The target is a polymerase beta nucleotidyltransferase domain-containing protein from Bacillota, possibly a single domain of it: MNEAENIINEIKEKLIDTINPKAIILFGSTAKNDNDENSDIDLLIIWDGVEDLNNVQRRIKLREIIGFVNKPLDILTYTSDELKQVIKDDRSFTATIIKEGKIIYG

The starting binder is a 78-residue minibinder: QIIKALIKNFQSLYSLFLESYFDNDDVDDVEKNAKTTEALMIKYAKETTAKNPYFQKIAKFFIKKMKKLLKKKKKKKQ

A model of the two together, with the target as the first chain:
């Protein structure tokens, strides 16, 4: 089992145990190339019930929950409603993530 | 390599602060985000670098940059 898979599973368990997000989607080079040890980990996290936090605060909170991992980590997040609005533009980066990413939870 | 991952993860946290700094005119909110980001950088350095003090120096570098920008934003508001 490679290091990226171990790290991703660890992140997944921490998020499920704390916030139980609606979905976790892996995207970017790691989603396309399962054997690349040097790839960044790129996650889209669908997290409902946090409308009192702005998007920056949500991403900071997610990094606090996850802690440090020994690979570069990028995090995007939306509520279900925000996701629905963003993907109305099928050219958006987020629409591409939904089309091409790997749903690892939810 | 852990040093490269640490630097990139600190850069990501600094970028989150920059988003708040440039896009938000509420100085108190920007300061709150910076304090949370600072605490996280310190926690990362302690949890991942207990054996290597170089990581604390990296955290201090980014924290100093954030505090310098906060001073500028506070002065403009005054």
């Amino acid at each position: 089992m490679n290091e990226a898979e171990n790290i991703i599973n660890e992140i997944k368990e921490k998020l499920i145990d704390t916030i139980n997000p609606k979905a976790i989607i892996l995207f970017g080079s790691t989603a396309k190339n399962d054997n690349d040890e040097n790839s960044d980990i790129d996650l889209l996290i669908i997290w409902d019930g946090v409308e009192d936090l702005n998007n920056v605060q949500r991403r900071i909170k997610l990094r606090e929950i996850i802690g440090f991992v020994n690979k570069p980590l990028d995090i995007l997040t939306y509520t279900s409603d925000e996701l629905k609005q963003v993907i109305k533009d099928d050219r958006s980066f987020t629409a591409t993530i939904i089309k091409e990413g790997k749903i690892i939870y939810g | 390599q852990i040093i490269k991952a640490l630097i990139k993860n600190f850069q990501s946290l600094y970028s989150l602060f920059l988003e708040s700094y440039f896009d938000n005119d509420d100085v108190d909110d920007v300061e709150k985000n910076a304090k949370t980001t600072e605490a996280l950088m310190i926690k990362y350095a302690k949890e991942t670098t207990a054996k290597n003090p170089y990581f604390q120096k990296i955290a201090k570098f980014f924290i100093k940059k954030m505090k310098k920008l906060l001073k500028k934003k506070k002065k403009k508001k005054q």

The binder's first two helices face a target helix carrying Val56, Gln57, Arg59, Ile60, Arg63 and Glu64, and the target loop from Gly67 to Pro72. All structures and binding effects here are predicted by computation, and none has been measured. Each round mutates the best design so far and is compared with it.

What does Q1T/I2F do at the binder's tip? Gln1 grazes target Asn70, and Ile2 rests on target Phe68 and Asn70. The predicted effect is neutral, so the starting design stays. Thr1 only brushes target Asn38, and Phe2 meets the same partners as Ile2, suggesting that the ring adds little.

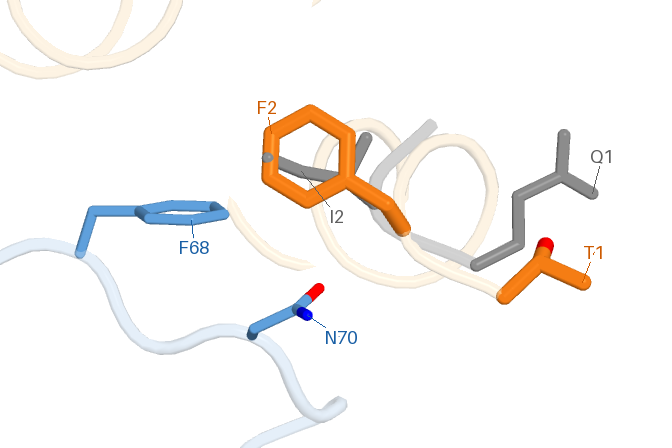
Q1T/I2F beside target Phe68 and Asn70, with old side chains gray, new ones orange and target residues blue. Dashes in these pictures mark polar contacts in a single prediction; a bond that most other predictions lack is treated as absent in the text.

How does N33Y/T37Q/Y44L fare on the second helix? Asn33 lies against target Ile60, Thr37 just reaches it, and Tyr44 covers target Gly67 and Phe68. The calculation strongly disfavors the combination. It yields no reliable bound structure, so there are no new contacts to explain the loss.

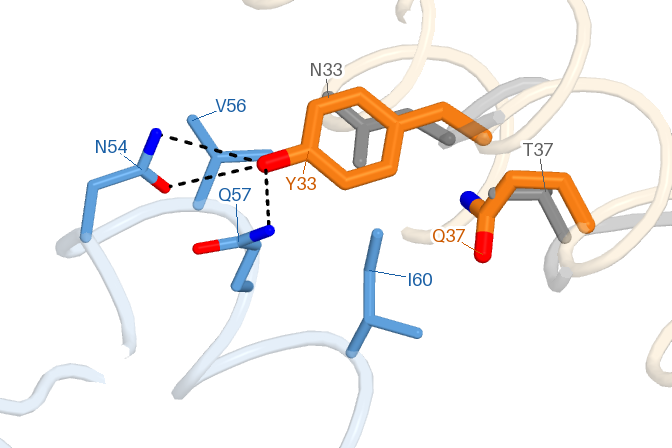
N33Y/T37Q near target Val56, Gln57 and Ile60.

What happens with K8R/E19R? Lys8 forms a salt bridge with target Asp40 and touches target Pro72, while Glu19 pairs with target Arg59. The change is predicted to destabilize the complex. Arg8 keeps the lysine's contacts, but Arg19, lying on target Val56, brings positive charge close to Arg59. Trading attraction for repulsion is the likely cost.

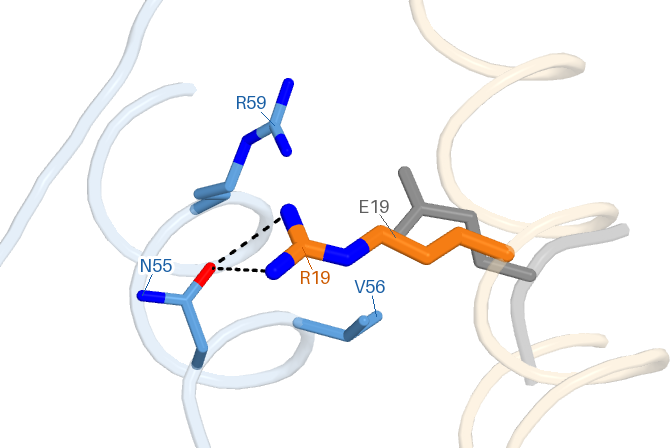
E19R beside target Val56 and Arg59.

What comes of I2Y/L16A? Ile2 contacts target Phe68 and Asn70, and Leu16 leans on target Arg59. This variant is expected to be a weaker binder. Tyr2 retains only Asn70, and the small Ala16 scarcely reaches target Val56 and Arg59. Lost packing at either position could be responsible.

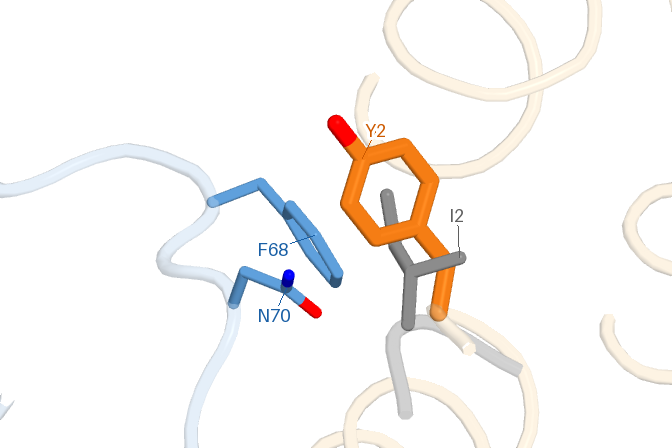
I2Y beside target Phe68 and Asn70.

How does A5L/L6A play out against the target loop? Ala5 sits on target Asn70 and Lys71, and Leu6 on target Phe68. The predicted effect is negative. Leu5 extends to target Pro72, but Ala6 nearly loses Phe68, and binder Asn9 gives up its hydrogen bonds to the backbone of target Lys71 and Leu73. Moving the bulk may spoil the fit along the loop.

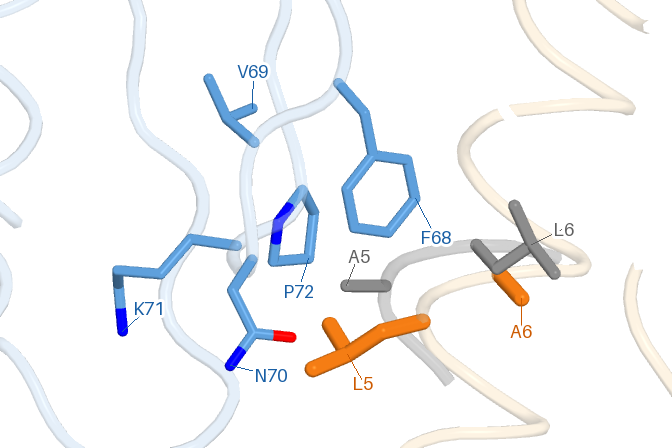
A5L/L6A along the target loop from Phe68 to Pro72.

What about N33D/Y44F? Asn33 touches target Ile60, and Tyr44 lies over target Gly67 and Phe68. The calculation favors this pair, which becomes the best design so far. Asp33 keeps Ile60 and adds a hydrogen bond to target Gln57, while Phe44 holds the same partners without a hydroxyl. Binder Asn9 loses some backbone bonds, and binder Ser12 bonds to target Arg63, though it also does so in disfavored variants. Asp33 may suit the positively charged target helix, but either mutation could supply the gain.

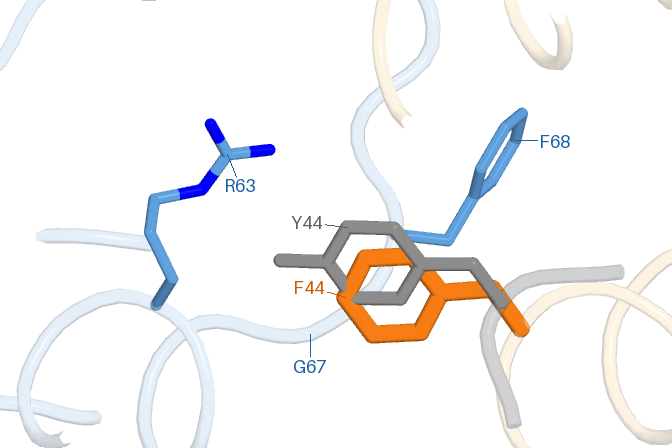
Y44F beside target Arg63, Gly67 and Phe68.

Where does N9Y/D29Q/L40Y lead? Asn9 now hydrogen-bonds to target Arg63 and the Val69 backbone, and touches target Phe68. Asp29 bonds to target Gln57, and Leu40 rests on target Glu64. The set is predicted to destabilize the complex. Tyr9 bonds to the Arg63 backbone instead, Gln29 shifts to target Asn54, and Tyr40 meets target Ile60 and bonds to Glu64. These contacts apparently fail to replace those of the shorter side chains.

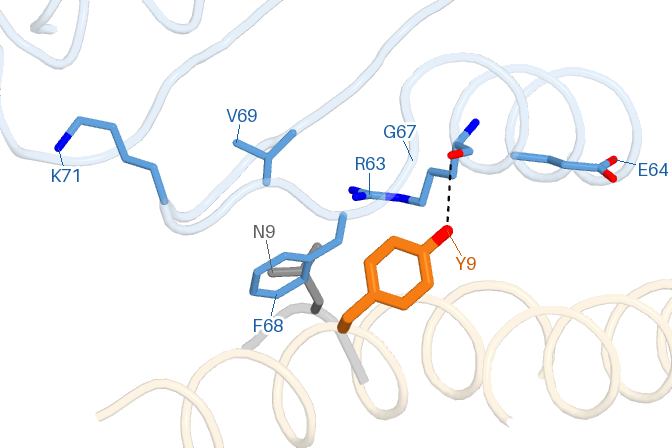
N9Y among target Arg63, Gly67, Phe68 and Val69.

What is the effect of Q1S/I2M/T36R? Gln1 and Ile2 only skim the target loop here, and Thr36 sits on target Ile60. The result is expected to be a stronger binder, and all three mutations are carried forward. Ser1 and Met2 remain peripheral, whereas Arg36 lies along Ile60 and forms a salt bridge with target Glu64. Arginine's long stem and charged tip plausibly suit these neighbors, although it is not tested alone.

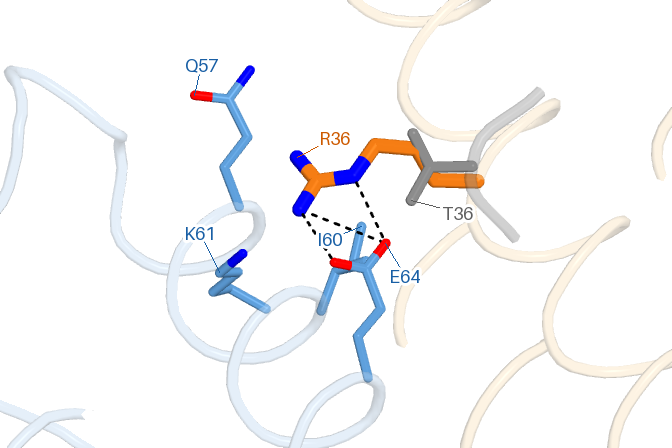
T36R beside target Ile60 and Glu64.

How does N9Y/T37E compare? Asn9 links target Arg63, Phe68 and Val69, and Thr37 contacts target Ile60. The calculation disfavors the pair. Tyr9 loses the hydrogen bonds and hardly reaches Arg63 or target Gly67, while Glu37 puts a charge against the nonpolar Ile60. Both rounds with Tyr9 lose the Val69 backbone bond, suggesting that a compact amide fits better there.

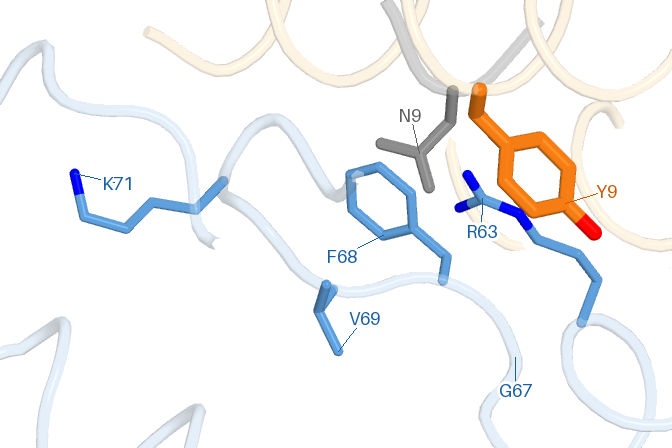
N9Y near target Arg63, Gly67 and Val69.

What follows from E19K/L40M? Glu19 touches target Val56 and pairs with target Arg59, while Leu40 lies on target Arg63 and Glu64. The predicted effect is negative. Met40 preserves the leucine's contacts, but Lys19 sets a like charge beside Arg59. As with Arg19, the charge reversal is the likelier cause.

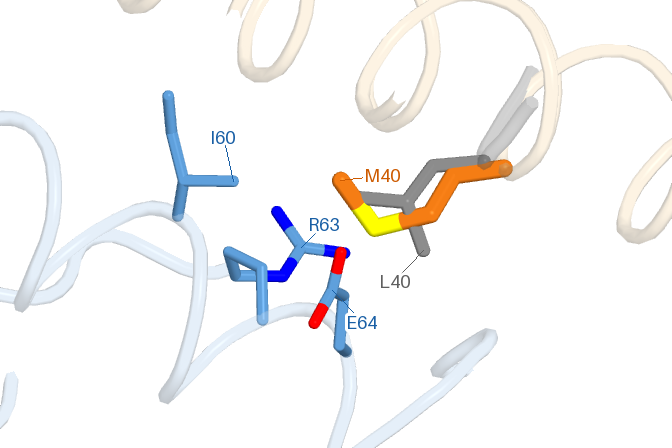
L40M beside target Arg63 and Glu64.

And what of L16R/S20L? Leu16 nestles against target Arg59 and Ile60, and Ser20 brushes target Val56. This pair is predicted to destabilize the complex severely, and no dependable binding arrangement emerges. Placing arginine near Arg59 could cause repulsion, but the contacts cannot confirm that.

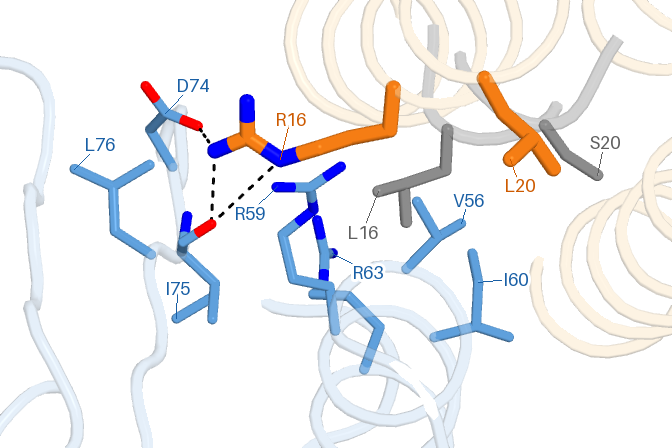
L16R/S20L near target Val56, Arg59, Ile60 and Arg63.

What does E19Y/R36D bring? Glu19 forms a salt bridge with target Arg59, and Arg36 with target Glu64. The variant is expected to be a much weaker binder. Tyr19 only grazes target Val56 and Arg59, Asp36 hardly meets target Ile60, and binder Asp29 loses its bond to target Gln57. Removing both charge pairs and their accompanying packing probably explains the size of the drop.

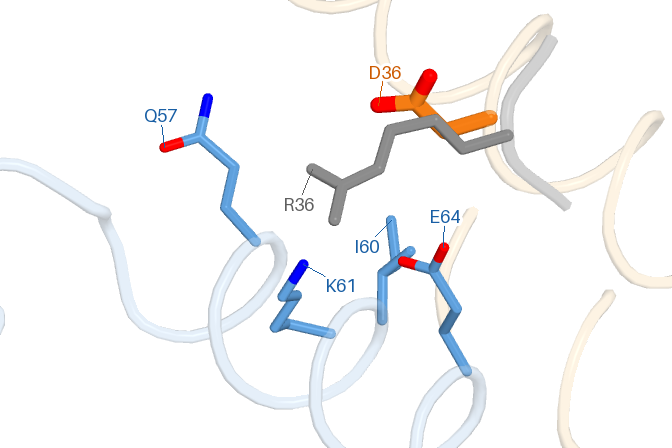
R36D near target Ile60 and Glu64.

How does the complex respond to T37L/E47Q? Thr37 contacts target Ile60, and Glu47 is at the fringe of target Phe68. The mutations are predicted to stabilize the complex, and both join the best design so far. Leu37 lies on Ile60, Gln47 settles onto Phe68, and binder Asn9 regains its bond to the target Lys71 backbone. A nonpolar side chain and an uncharged one probably suit these hydrophobic partners, though their shares cannot be separated.

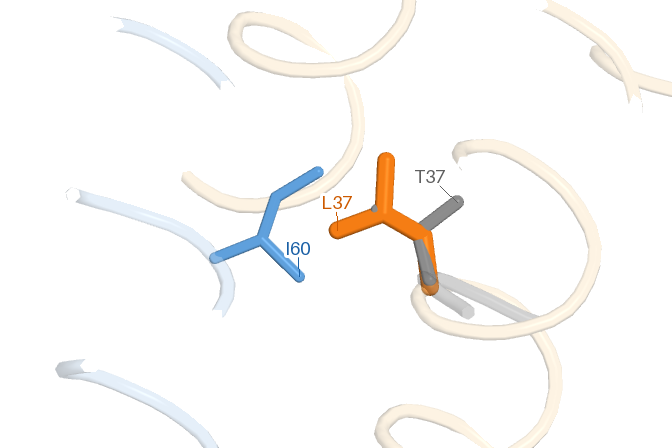
T37L beside target Ile60.

What happens with E19S/D33E? Glu19 meets target Val56 and Arg59, and Asp33 rests on target Ile60. The calculation disfavors the change. Ser19 is too short and neutral to keep the salt bridge. Glu33 bonds to target Gln57, but binder Asp29 stops doing so, which looks more like an exchange than a gain.

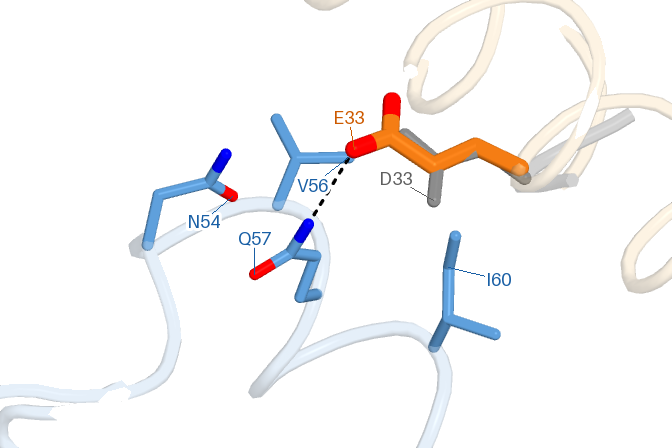
D33E near target Gln57 and Ile60.

How does E19F/F44K fare? Glu19 pairs with target Arg59, and Phe44 covers target Gly67 and Phe68. The predicted effect is strongly negative. Phe19 makes only glancing contact, Lys44 bonds to the Gly67 backbone but abandons the packing, and binder Asn9 loses its bond to target Arg63. One backbone bond seems poor compensation for both a salt bridge and an aromatic contact.

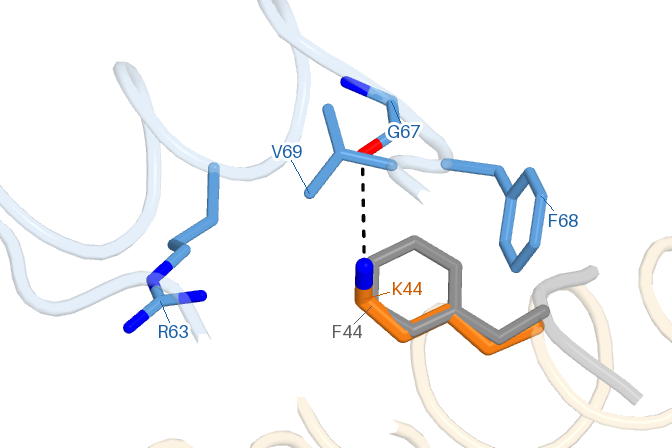
F44K beside target Gly67 and Phe68.

What about L13V/D33E? Leu13 presses on target Arg63, and Asp33 on target Ile60. A weaker binder is expected. The shorter Val13 all but loses Arg63, and binder Ser12 and Asn9 lose bonds to Arg63 and the target Lys71 backbone, respectively. Glu33 again takes over target Gln57 from binder Asp29, so either mutation may contribute.

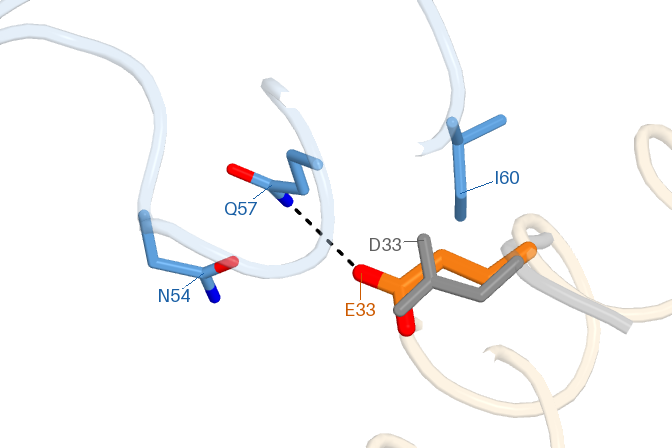
D33E near target Asn54, Gln57 and Ile60.

What does M2N/Q47Y do? Met2 now rests on target Asn70, and Gln47 on target Phe68. The calculation shows no clear preference, so the best design so far is unchanged. Asn2 hydrogen-bonds to Asn70, and Tyr47 stays on Phe68. These edge positions seem tolerant, unless opposing effects cancel.

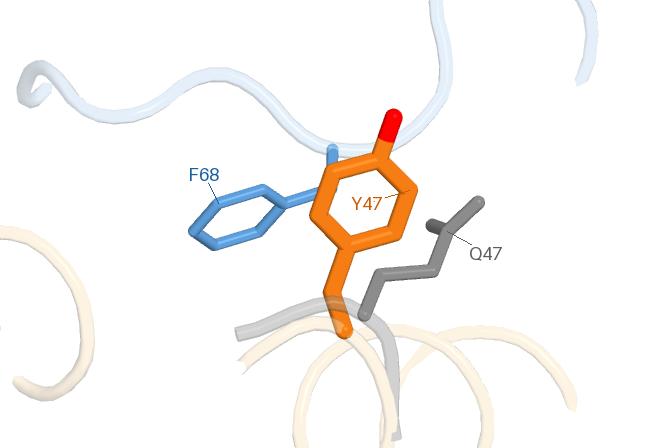
Q47Y beside target Phe68.

What comes of I7T/F10I? Neither Ile7 nor Phe10 makes a lasting contact with the target. The predicted effect is positive, and both mutations are kept. Thr7 and Ile10 also stay clear of the target, and binder Leu16 even loses contact with target Ile60. The contacts do not explain the gain, which might come from how the binder's own helices fit together.

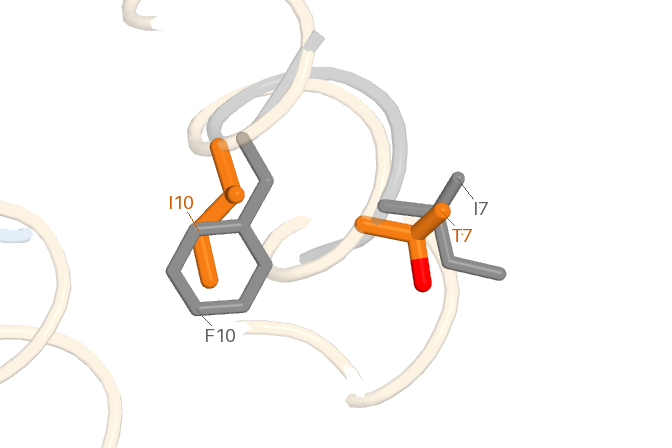
I7T/F10I, with no target residue close enough to be drawn.

Where does L13G/L40I lead? Leu13 and Leu40 both lie against target Arg63, and Leu40 also meets target Glu64. The pair is predicted to destabilize the complex. Gly13 makes no steady contact, Ile40 keeps only Glu64, binder Ser12 loses its bond to Arg63, and binder Arg36 comes close to the like-charged target Lys61. Uncovering Arg63 is a likely cost, and glycine may also loosen the helix.

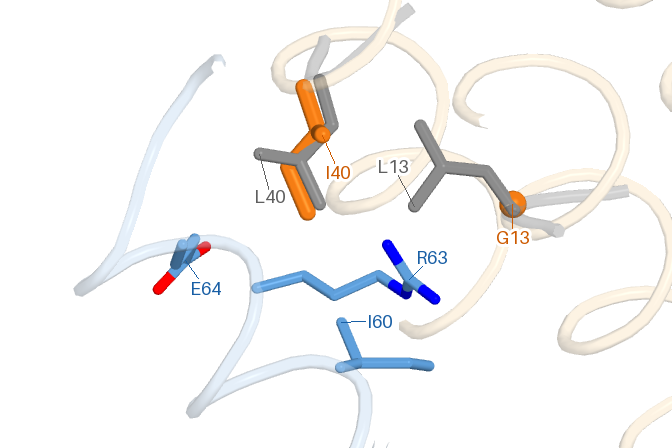
L13G/L40I near target Ile60, Arg63 and Glu64.

Which design comes out best overall? It carries Q1S/I2M/I7T/F10I/N33D/T36R/T37L/Y44F/E47Q, has a confidently modelled interface, and is expected to be a much stronger binder than the start.

Its sequence is: SMIKALTKNIQSLYSLFLESYFDNDDVDDVEKDAKRLEALMIKFAKQTTAKNPYFQKIAKFFIKKMKKLLKKKKKKKQ

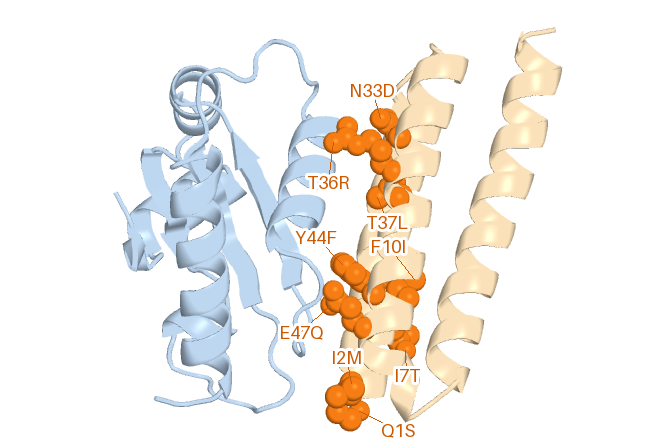
The whole final complex, with the target pale blue, the binder pale orange and the side chains that differ from the start as orange spheres.

What does this target want from a binder? The predictions favor nonpolar packing with well-placed charges around it, though mutations always come in groups, so single-position preferences are inferences. On the first helix, they favor Glu19 opposite target Arg59, with leucines at 6, 13 and 16 covering target Phe68, Arg63 and Arg59. The small polar Asn9 bonds to the backbone of target Val69, Lys71 and Leu73, and Ser12 bonds to Arg63.

On the second helix, they favor Asp29 bonding to target Gln57, with Asp33, Arg36 and Leu37 around target Ile60 and the arginine reaching target Glu64. Leu40 lies across target Arg63 and Glu64, while Phe44 and an uncharged residue at 47 cover target Phe68. Binder positions 1 and 2 look more permissive, and the smaller Thr7 and Ile10 are favored together away from the target.

The predictions argue against positive charge near target Arg59, and every variant that replaces Glu19 is disfavored. Also best avoided are shrinking the leucines at 6, 13 and 16, placing tyrosine at 9, lengthening Asp33, reversing the charge at 36 and removing the ring at 44.